Researcher: The target is an archaeal 4a-hydroxytetrahydrobiopterin dehydratase, possibly one domain of it: MMILTFGADFLSWKVIDEHHLEKNFSFEDFITALDFVNKAGQVCEEQDHHAEFILSWGSVIVKTWSHDVNSITERDYRLAEGIDGVYSNGPQR

The starting design is a 66-residue minibinder: NMVVEIRRTAETRTFFIRERSLIEALRRLRELVEEYGDEYEPEVSPIHEDPEGFQVVLIRFRRRPQ

Backbone model:
């Protein structure tokens, strides 16, 4: 069995304090990071589920949890998958 | 729905964005970055939902070194 091991930058989402999923996405500059947040925001709208975005020069940290239960649900995993898809289609060849 | 400049100094300009949807909040954020980003370096707070369901973010523009 081959397990793809990712560093914090592109690996699987981390479960934080049994409360939220969190992942740090890397970019070349502020504008490319902002473009990612715009596209990730469209995914949030399509799924009717939202994340917290921490946008910095070259970095976006995404946090998602379900406010109705103040914890992680399947909705958060589905959103995380959609947001990974935005990143995979962005800066790569 | 609002974009308000909440602080201005010789070195900084700070705006608060509060919109009913994430897409609208991001649109306002992009507009401010397009307007001020050439002369100022942007710094953005977490973009998140407030208790009333609005999408909120602070953005501070700090004047770039000459």
């Amino acid at each position: 069995m081959m397990i793809l091991t990712f560093g914090a930058d592109f690996l699987s989402w981390k479960v934080i304090d049994e409360h939220h999923l969190e992942k740090n996405f890397s970019f070349e500059d502020f504008i490319t990071a902002l473009d990612f947040v715009n596209k990730a925001g469209q995914v949030c709208e399509e799924q009717d589920h939202h994340a917290e975005f921490i946008l910095s020069w070259g970095s976006v940290i995404v946090k998602t949890w379900s406010h109705d239960v103040n914890s992680i649900t399947e909705r958060d995993y589905r959103l995380a998958e959609g947001i990974d898809g935005v990143y995979s289609n962005g800066p790569q060849r | 729905n609002m974009v308000v400049e909440i602080r201005r100094t010789a070195e900084t300009r700070t705006f608060f964005i509060r919109e009913r949807s994430l897409i609208e909040a991001l649109r306002r954020l992009r507009e401010l970055v397009e307007e001020y980003g050439d002369e100022y370096e942007p710094e953005v707070s977490p973009i998140h939902e407030d208790p009333e369901g609005f999408q909120v973010v602070l953005i501070r523009f700090r004047r770039r070194p000459q």

Modeller: All structures and binding changes here are computed predictions, not laboratory measurements.

Researcher: Is the binder's E5L variant stronger than the starting design?

Modeller: No, it is predicted to be about equivalent. Position 5, on the binder's first strand, makes no consistent target contact as glutamate or leucine, so the new hydrophobic side chain seems to have no partner. The starting design remains the current lead.

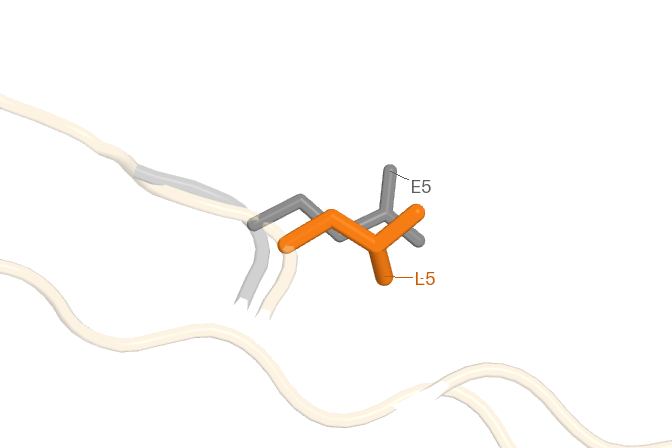
E5L has no target residue near enough to draw; close-ups show the old side chain in gray, the new in orange and target residues in blue. In every panel, a dashed line is a polar contact in that particular model; the discussion ignores those that don't recur across predictions.

Researcher: Characterise the effect of L22Y with R30W on binding.

Modeller: Very unfavourable: predicted binding suffers greatly. In the binder's first helix, L22 rests against target G41 and F53, and R30 against target L34. With both replaced, the binder cannot be placed reliably. The aromatic rings may be too bulky, though either mutation could be responsible.

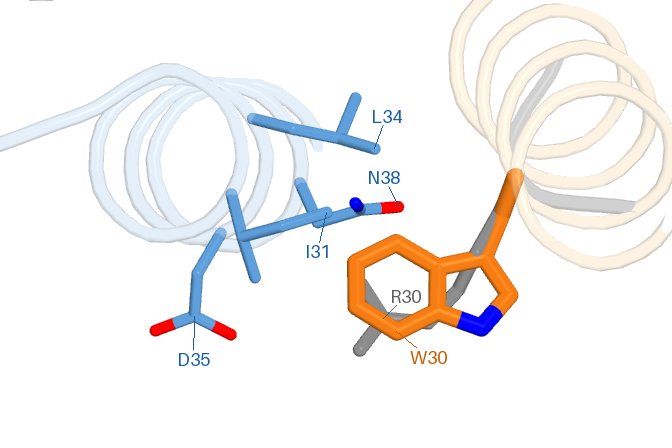
R30W is overlaid on the earlier pose, beside target I31, L34, D35 and N38.

Researcher: If L26M and L29F go into the binder, is the complex more or less stable?

Modeller: Far less stable in the prediction. Binder L26 packs against target V37 and N38, while binder L29 only grazes target L34 and L55. The variant has no dependable bound arrangement, perhaps because this helix face cannot accommodate a longer methionine, a larger phenylalanine, or both.

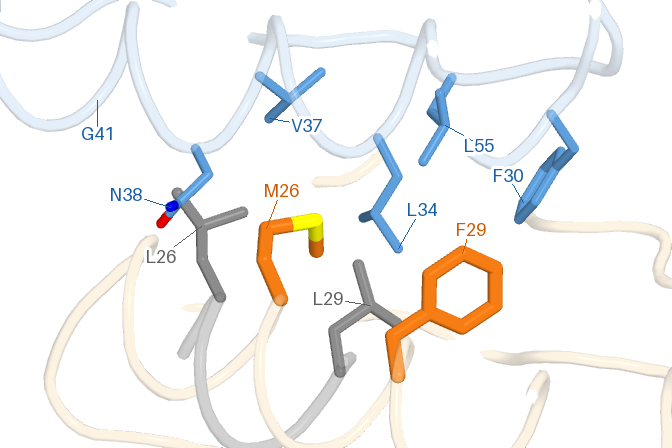
L26M and L29F appear with target F30, L34, V37, N38, G41 and L55.

Researcher: Is the variant with L22N and R30H a stronger binder than the current lead?

Modeller: No, it is predicted to be much weaker. Its placement is uncertain, so the packing against target G41, F53 and L34 cannot be traced. Polar asparagine is plausibly a poor substitute for leucine beside a phenylalanine, but the two mutations are not separated.

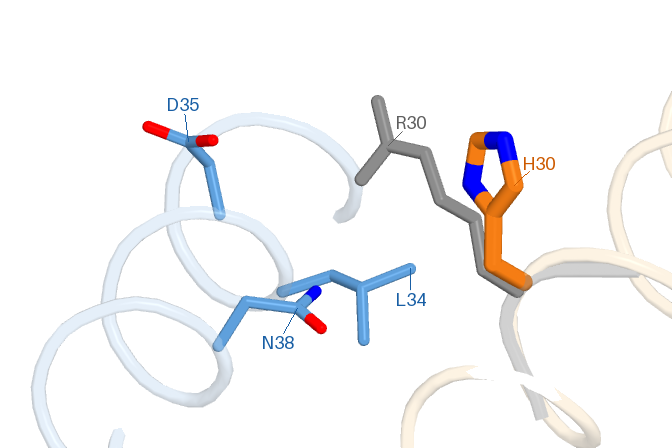
R30H is overlaid on the earlier pose, near target L34, D35 and N38.

Researcher: What effect do I23L and I59V have together?

Modeller: A favourable one: modelled binding improves. Binder I23 only brushes target N38, G41, Q42 and E45, whereas L23 settles against G41, Q42 and E45. Leucine branches farther from the backbone, which may help it reach the surface left open by the glycine. Binder position 59 has no lasting contact either way, so I23L is the likelier contributor, though it is not isolated. This variant becomes the current lead.

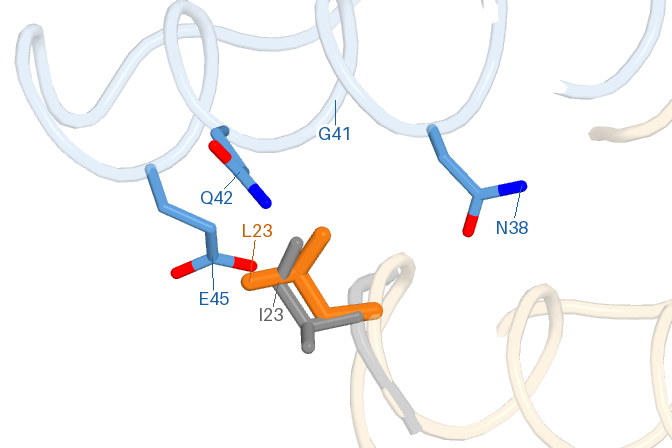
I23L is shown with target N38, G41, Q42 and E45.

Researcher: Would R30P make the complex more or less stable?

Modeller: Much less stable, by the prediction. In the current lead, R30 lies against target L34 and forms a salt bridge with target D35. With proline, no clear binding mode emerges. Proline lacks the backbone NH needed for helical hydrogen bonding, so it probably distorts the binding helix.

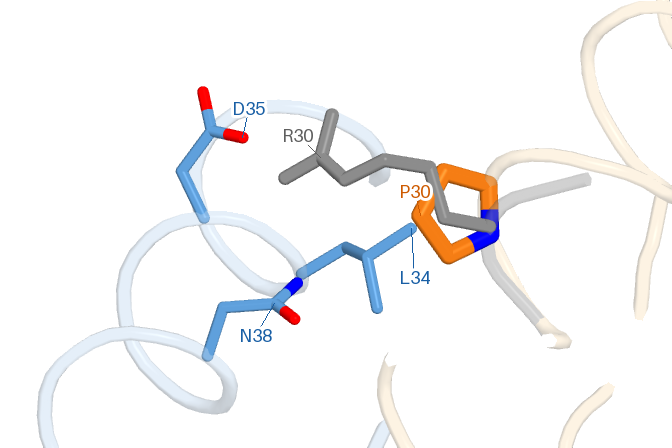
R30P is superimposed on the earlier pose, with target L34, D35 and N38.

Researcher: Do S21M and R30Q give a stronger binder?

Modeller: Yes, a far stronger one is predicted. Binder Q30 hydrogen-bonds to target N38, replacing the arginine's contacts with target L34 and D35. Binder loop residue 21 just skims target E45 before and after. Binder L22 and L26 also lose their packing against target F53 and N38, respectively. Pairing two amides may suit this spot, but the contacts do not fully explain so large a gain, and neither mutation can take sole credit. Both are carried forward.

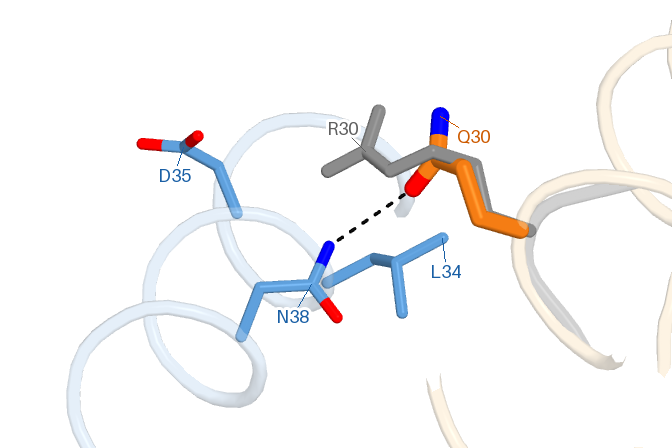
R30Q is shown with target L34, D35 and N38.

Researcher: Characterise the effect of L26A with I47T.

Modeller: Strongly unfavourable for predicted binding. Binder L26 sits against target V37, while binder I47, on the fourth strand, both packs against target F53 and shares a backbone hydrogen bond with it. The variant cannot be positioned with confidence. Both mutations shrink hydrophobic side chains, which probably leaves the interface underfilled.

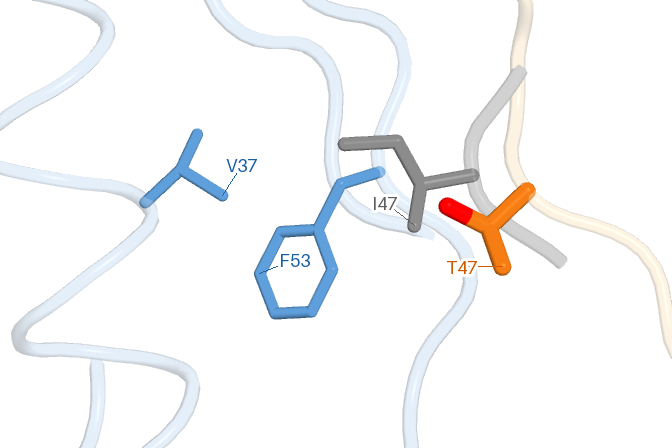
I47T is overlaid on the earlier pose, beside target V37 and F53.

Researcher: With L23A and V59I, is the complex more or less stable?

Modeller: It is expected to be less stable. Binder L23's packing against target G41, Q42 and E45 dwindles to faint contact with the last two, probably because alanine is too short. The restored I59 has no regular target partner. Elsewhere, binder L29 and V33 lose target L34, while binder Q30 gains it and binder L26 regains target N38. The current lead stands.

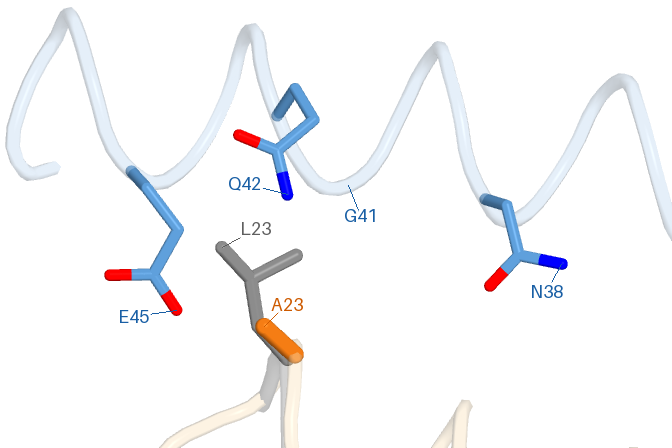
L23A is shown with target N38, G41, Q42 and E45.

Researcher: Is the A10P variant a stronger binder?

Modeller: No, its computed binding is about the same. This binder loop position does not engage the target as alanine or proline, and loops often accept proline more readily than helices do. The mutation is not kept.

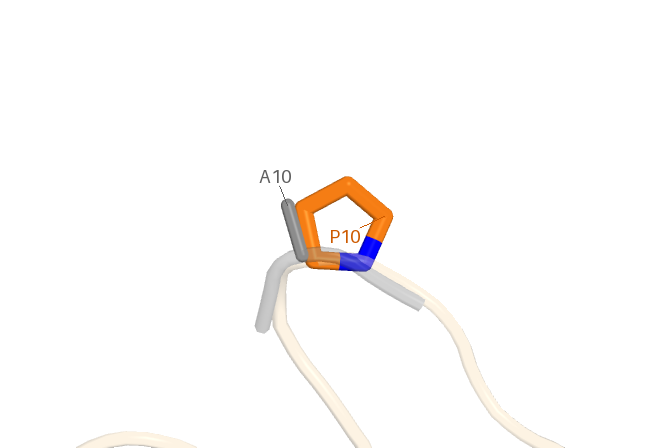
A10P is shown with no target residue close enough to draw.

Researcher: How do L23A and Q30R affect binding?

Modeller: Unfavourably: predicted binding suffers. Binder A23 has a backbone hydrogen bond to target E45 in place of leucine's packing. Binder R30 keeps the hydrogen bond to target N38 and adds packing against target L34, and binder L26 regains target N38. Both variants containing L23A fare worse, which points to the lost leucine without proving it responsible.

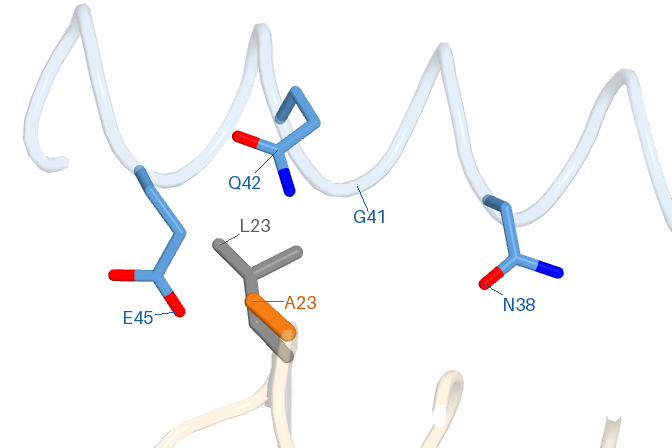
L23A appears beside target N38, G41, Q42 and E45.

Researcher: If Q55F goes in, is the complex more or less stable?

Modeller: More stable, as modelled. Q55, on the binder's fifth strand, has no persistent target contact, but F55 packs against H50 in a target loop. An aromatic ring offers histidine a broad, flat surface, which probably extends the interface. This mutation acts alone and joins the current lead.

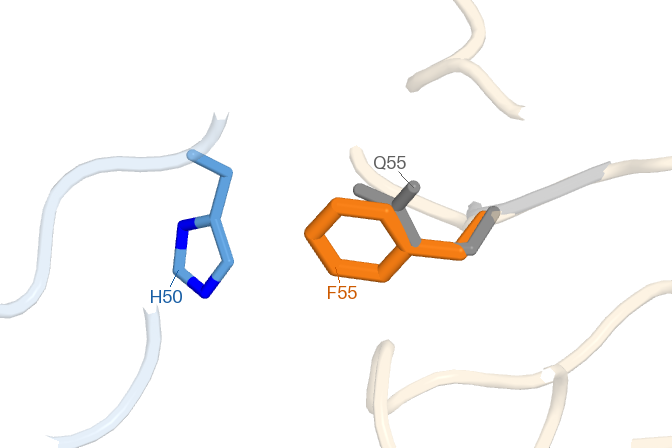
Q55F is shown with target H50.

Researcher: Does the variant with R7V and R28K bind more strongly?

Modeller: No, it is predicted to be roughly equivalent. Neither binder position holds a target contact before or after. Although residue 28 belongs to the binding helix, it seems to lie off the contacting face. Neither mutation is retained.

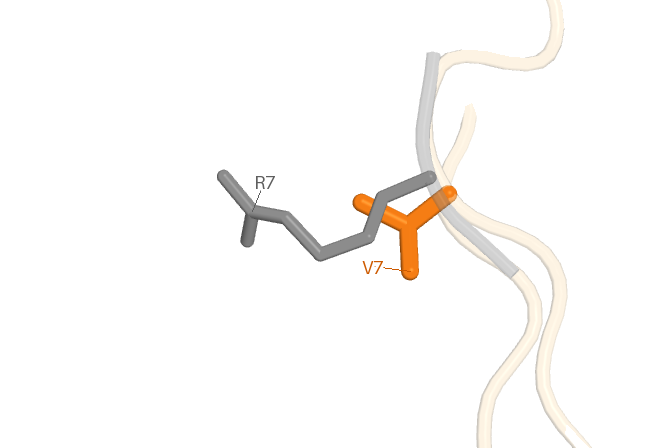
R7V is shown with no target residue within drawing distance.

Researcher: Characterise the effect of L29R with V33I.

Modeller: Very unfavourable: computed binding falls sharply. In the current lead, L29 meets target L34, and V33 meets target F30 and L34. The variant finds no convincing position. Arginine would bring a charge into this hydrophobic patch, and isoleucine might crowd it; their shares are unknown.

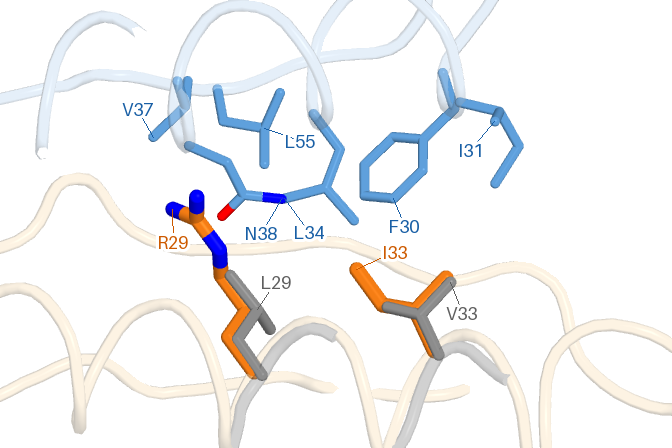
L29R and V33I are overlaid on the earlier pose, with target F30, I31, L34, V37, N38 and L55.

Researcher: Would P46V and E49W leave the complex more or less stable?

Modeller: Far less stable, according to the prediction. Binder loop residue P46 packs against target E52 and I54, whereas V46 only grazes that strand. Binder W49 packs against target H67, which E49 scarcely reaches, and binder S45 gains packing and a backbone hydrogen bond with target L55. However, binder L22 loses target C44 and binder V44 loses target F30. Proline's rigidity may support a fit that the added contacts cannot replace.

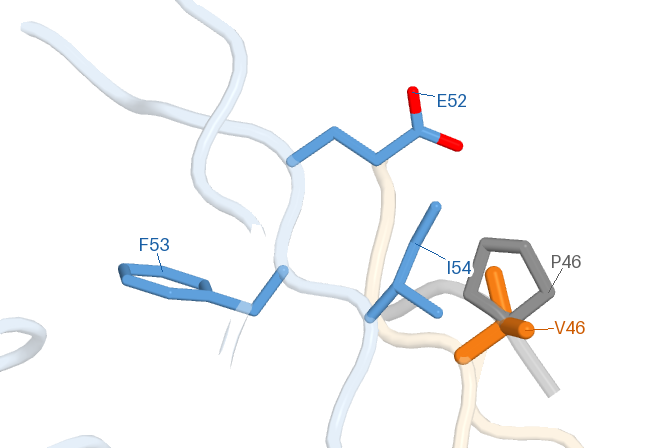
P46V is shown with target E52, F53 and I54.

Researcher: Is the variant with L23Q and E49N stronger than the current lead?

Modeller: No, its expected binding is much weaker. Binder Q23 only brushes target N38 and Q42, giving up leucine's packing, and binder residue 49 trades a slight touch on target H67 for one on H50. Binder L22 loses target C44 and H50, and binder Q30 loses its hydrogen bond, although binder L26 gains target L34 and N38. A polar residue at 23 may unseat the helix, but E49N could contribute.

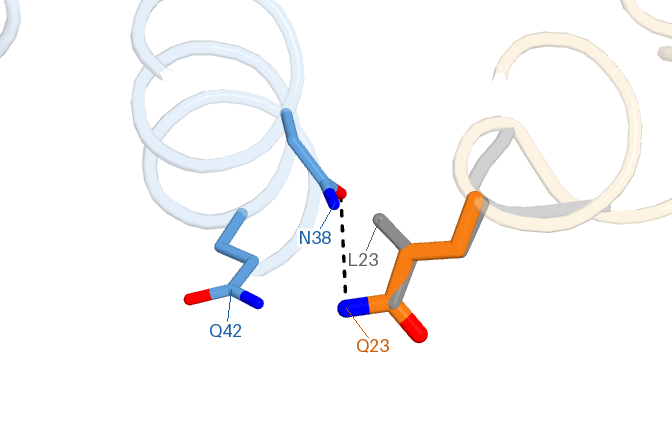
L23Q is shown with target N38 and Q42, with the old binder overlaid on the new pose.

Researcher: What does I47H do to binding?

Modeller: It is highly unfavourable in the prediction. Binder I47 holds target F53 through both side chain and backbone, and with histidine no reliable complex emerges. Isoleucine is hydrophobic and favours strands, so a more polar ring may upset both the packing and the backbone pairing.

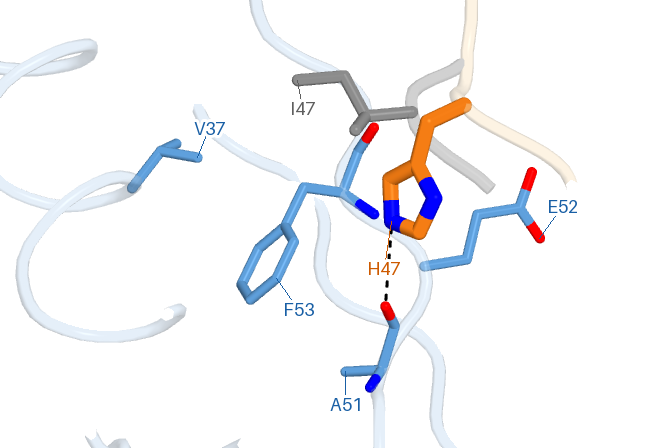
I47H is shown with target V37, A51, E52 and F53.

Researcher: If P42Y and E49V go in, is the complex more or less stable?

Modeller: Much less stable, as computed. P42, on the binder's third strand, rests against target F30, while binder E49 hardly meets target H67. The variant's placement is unresolved. Tyrosine may be too large for the proline's site, though E49V cannot be excluded.

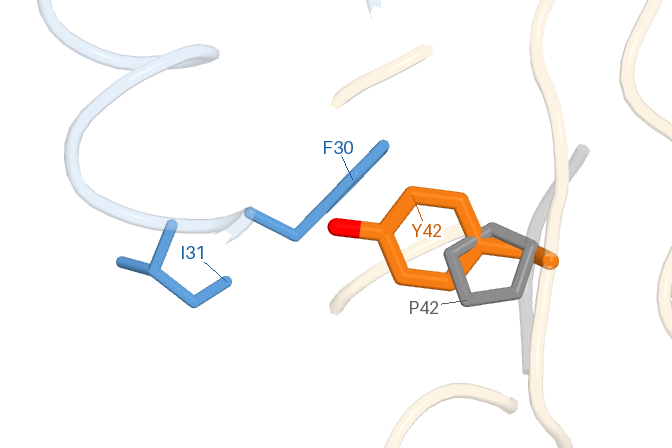
P42Y is overlaid on the earlier pose, beside target F30 and I31.

Researcher: Which design is best overall?

Modeller: The one carrying S21M, I23L, R30Q, Q55F and I59V. It is predicted to bind far better than the start, with a confidently modelled interface. Its sequence is: NMVVEIRRTAETRTFFIRERMLLEALRRLQELVEEYGDEYEPEVSPIHEDPEGFFVVLVRFRRRPQ

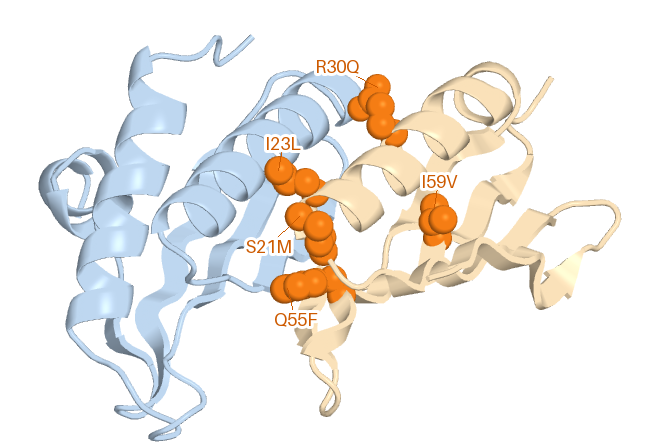
The whole final complex shows the target in pale blue and the binder in pale orange, with side chains that differ from the start as orange spheres.

Researcher: What does this target want from a binder?

Modeller: The predictions favour a helix with medium-sized aliphatic side chains: binder L22 against target G41, C44 and H50; L23 against target G41, Q42 and E45; L26 against target V37; L29 against target L34; and V33 against target F30 and L34. They also favour glutamine at binder position 30, hydrogen-bonded to target N38, though its gain comes together with S21M.

Beyond the helix, they favour binder P42 and V44 against target F30, and binder P46 and H48 against target E52, with P46 also meeting target I54. Binder position 47 suits a hydrophobic, strand-forming isoleucine paired with target F53, and position 55 an aromatic ring against target H50.

They argue against proline at binder position 30 and histidine at 47. Less certainly, because the mutations come in pairs, they discourage replacing P42, P46 or E49, or making the helix's packing residues smaller, bulkier or polar. The mutations at binder positions 5, 7, 10 and 28, which lack target contacts, leave predicted binding about the same.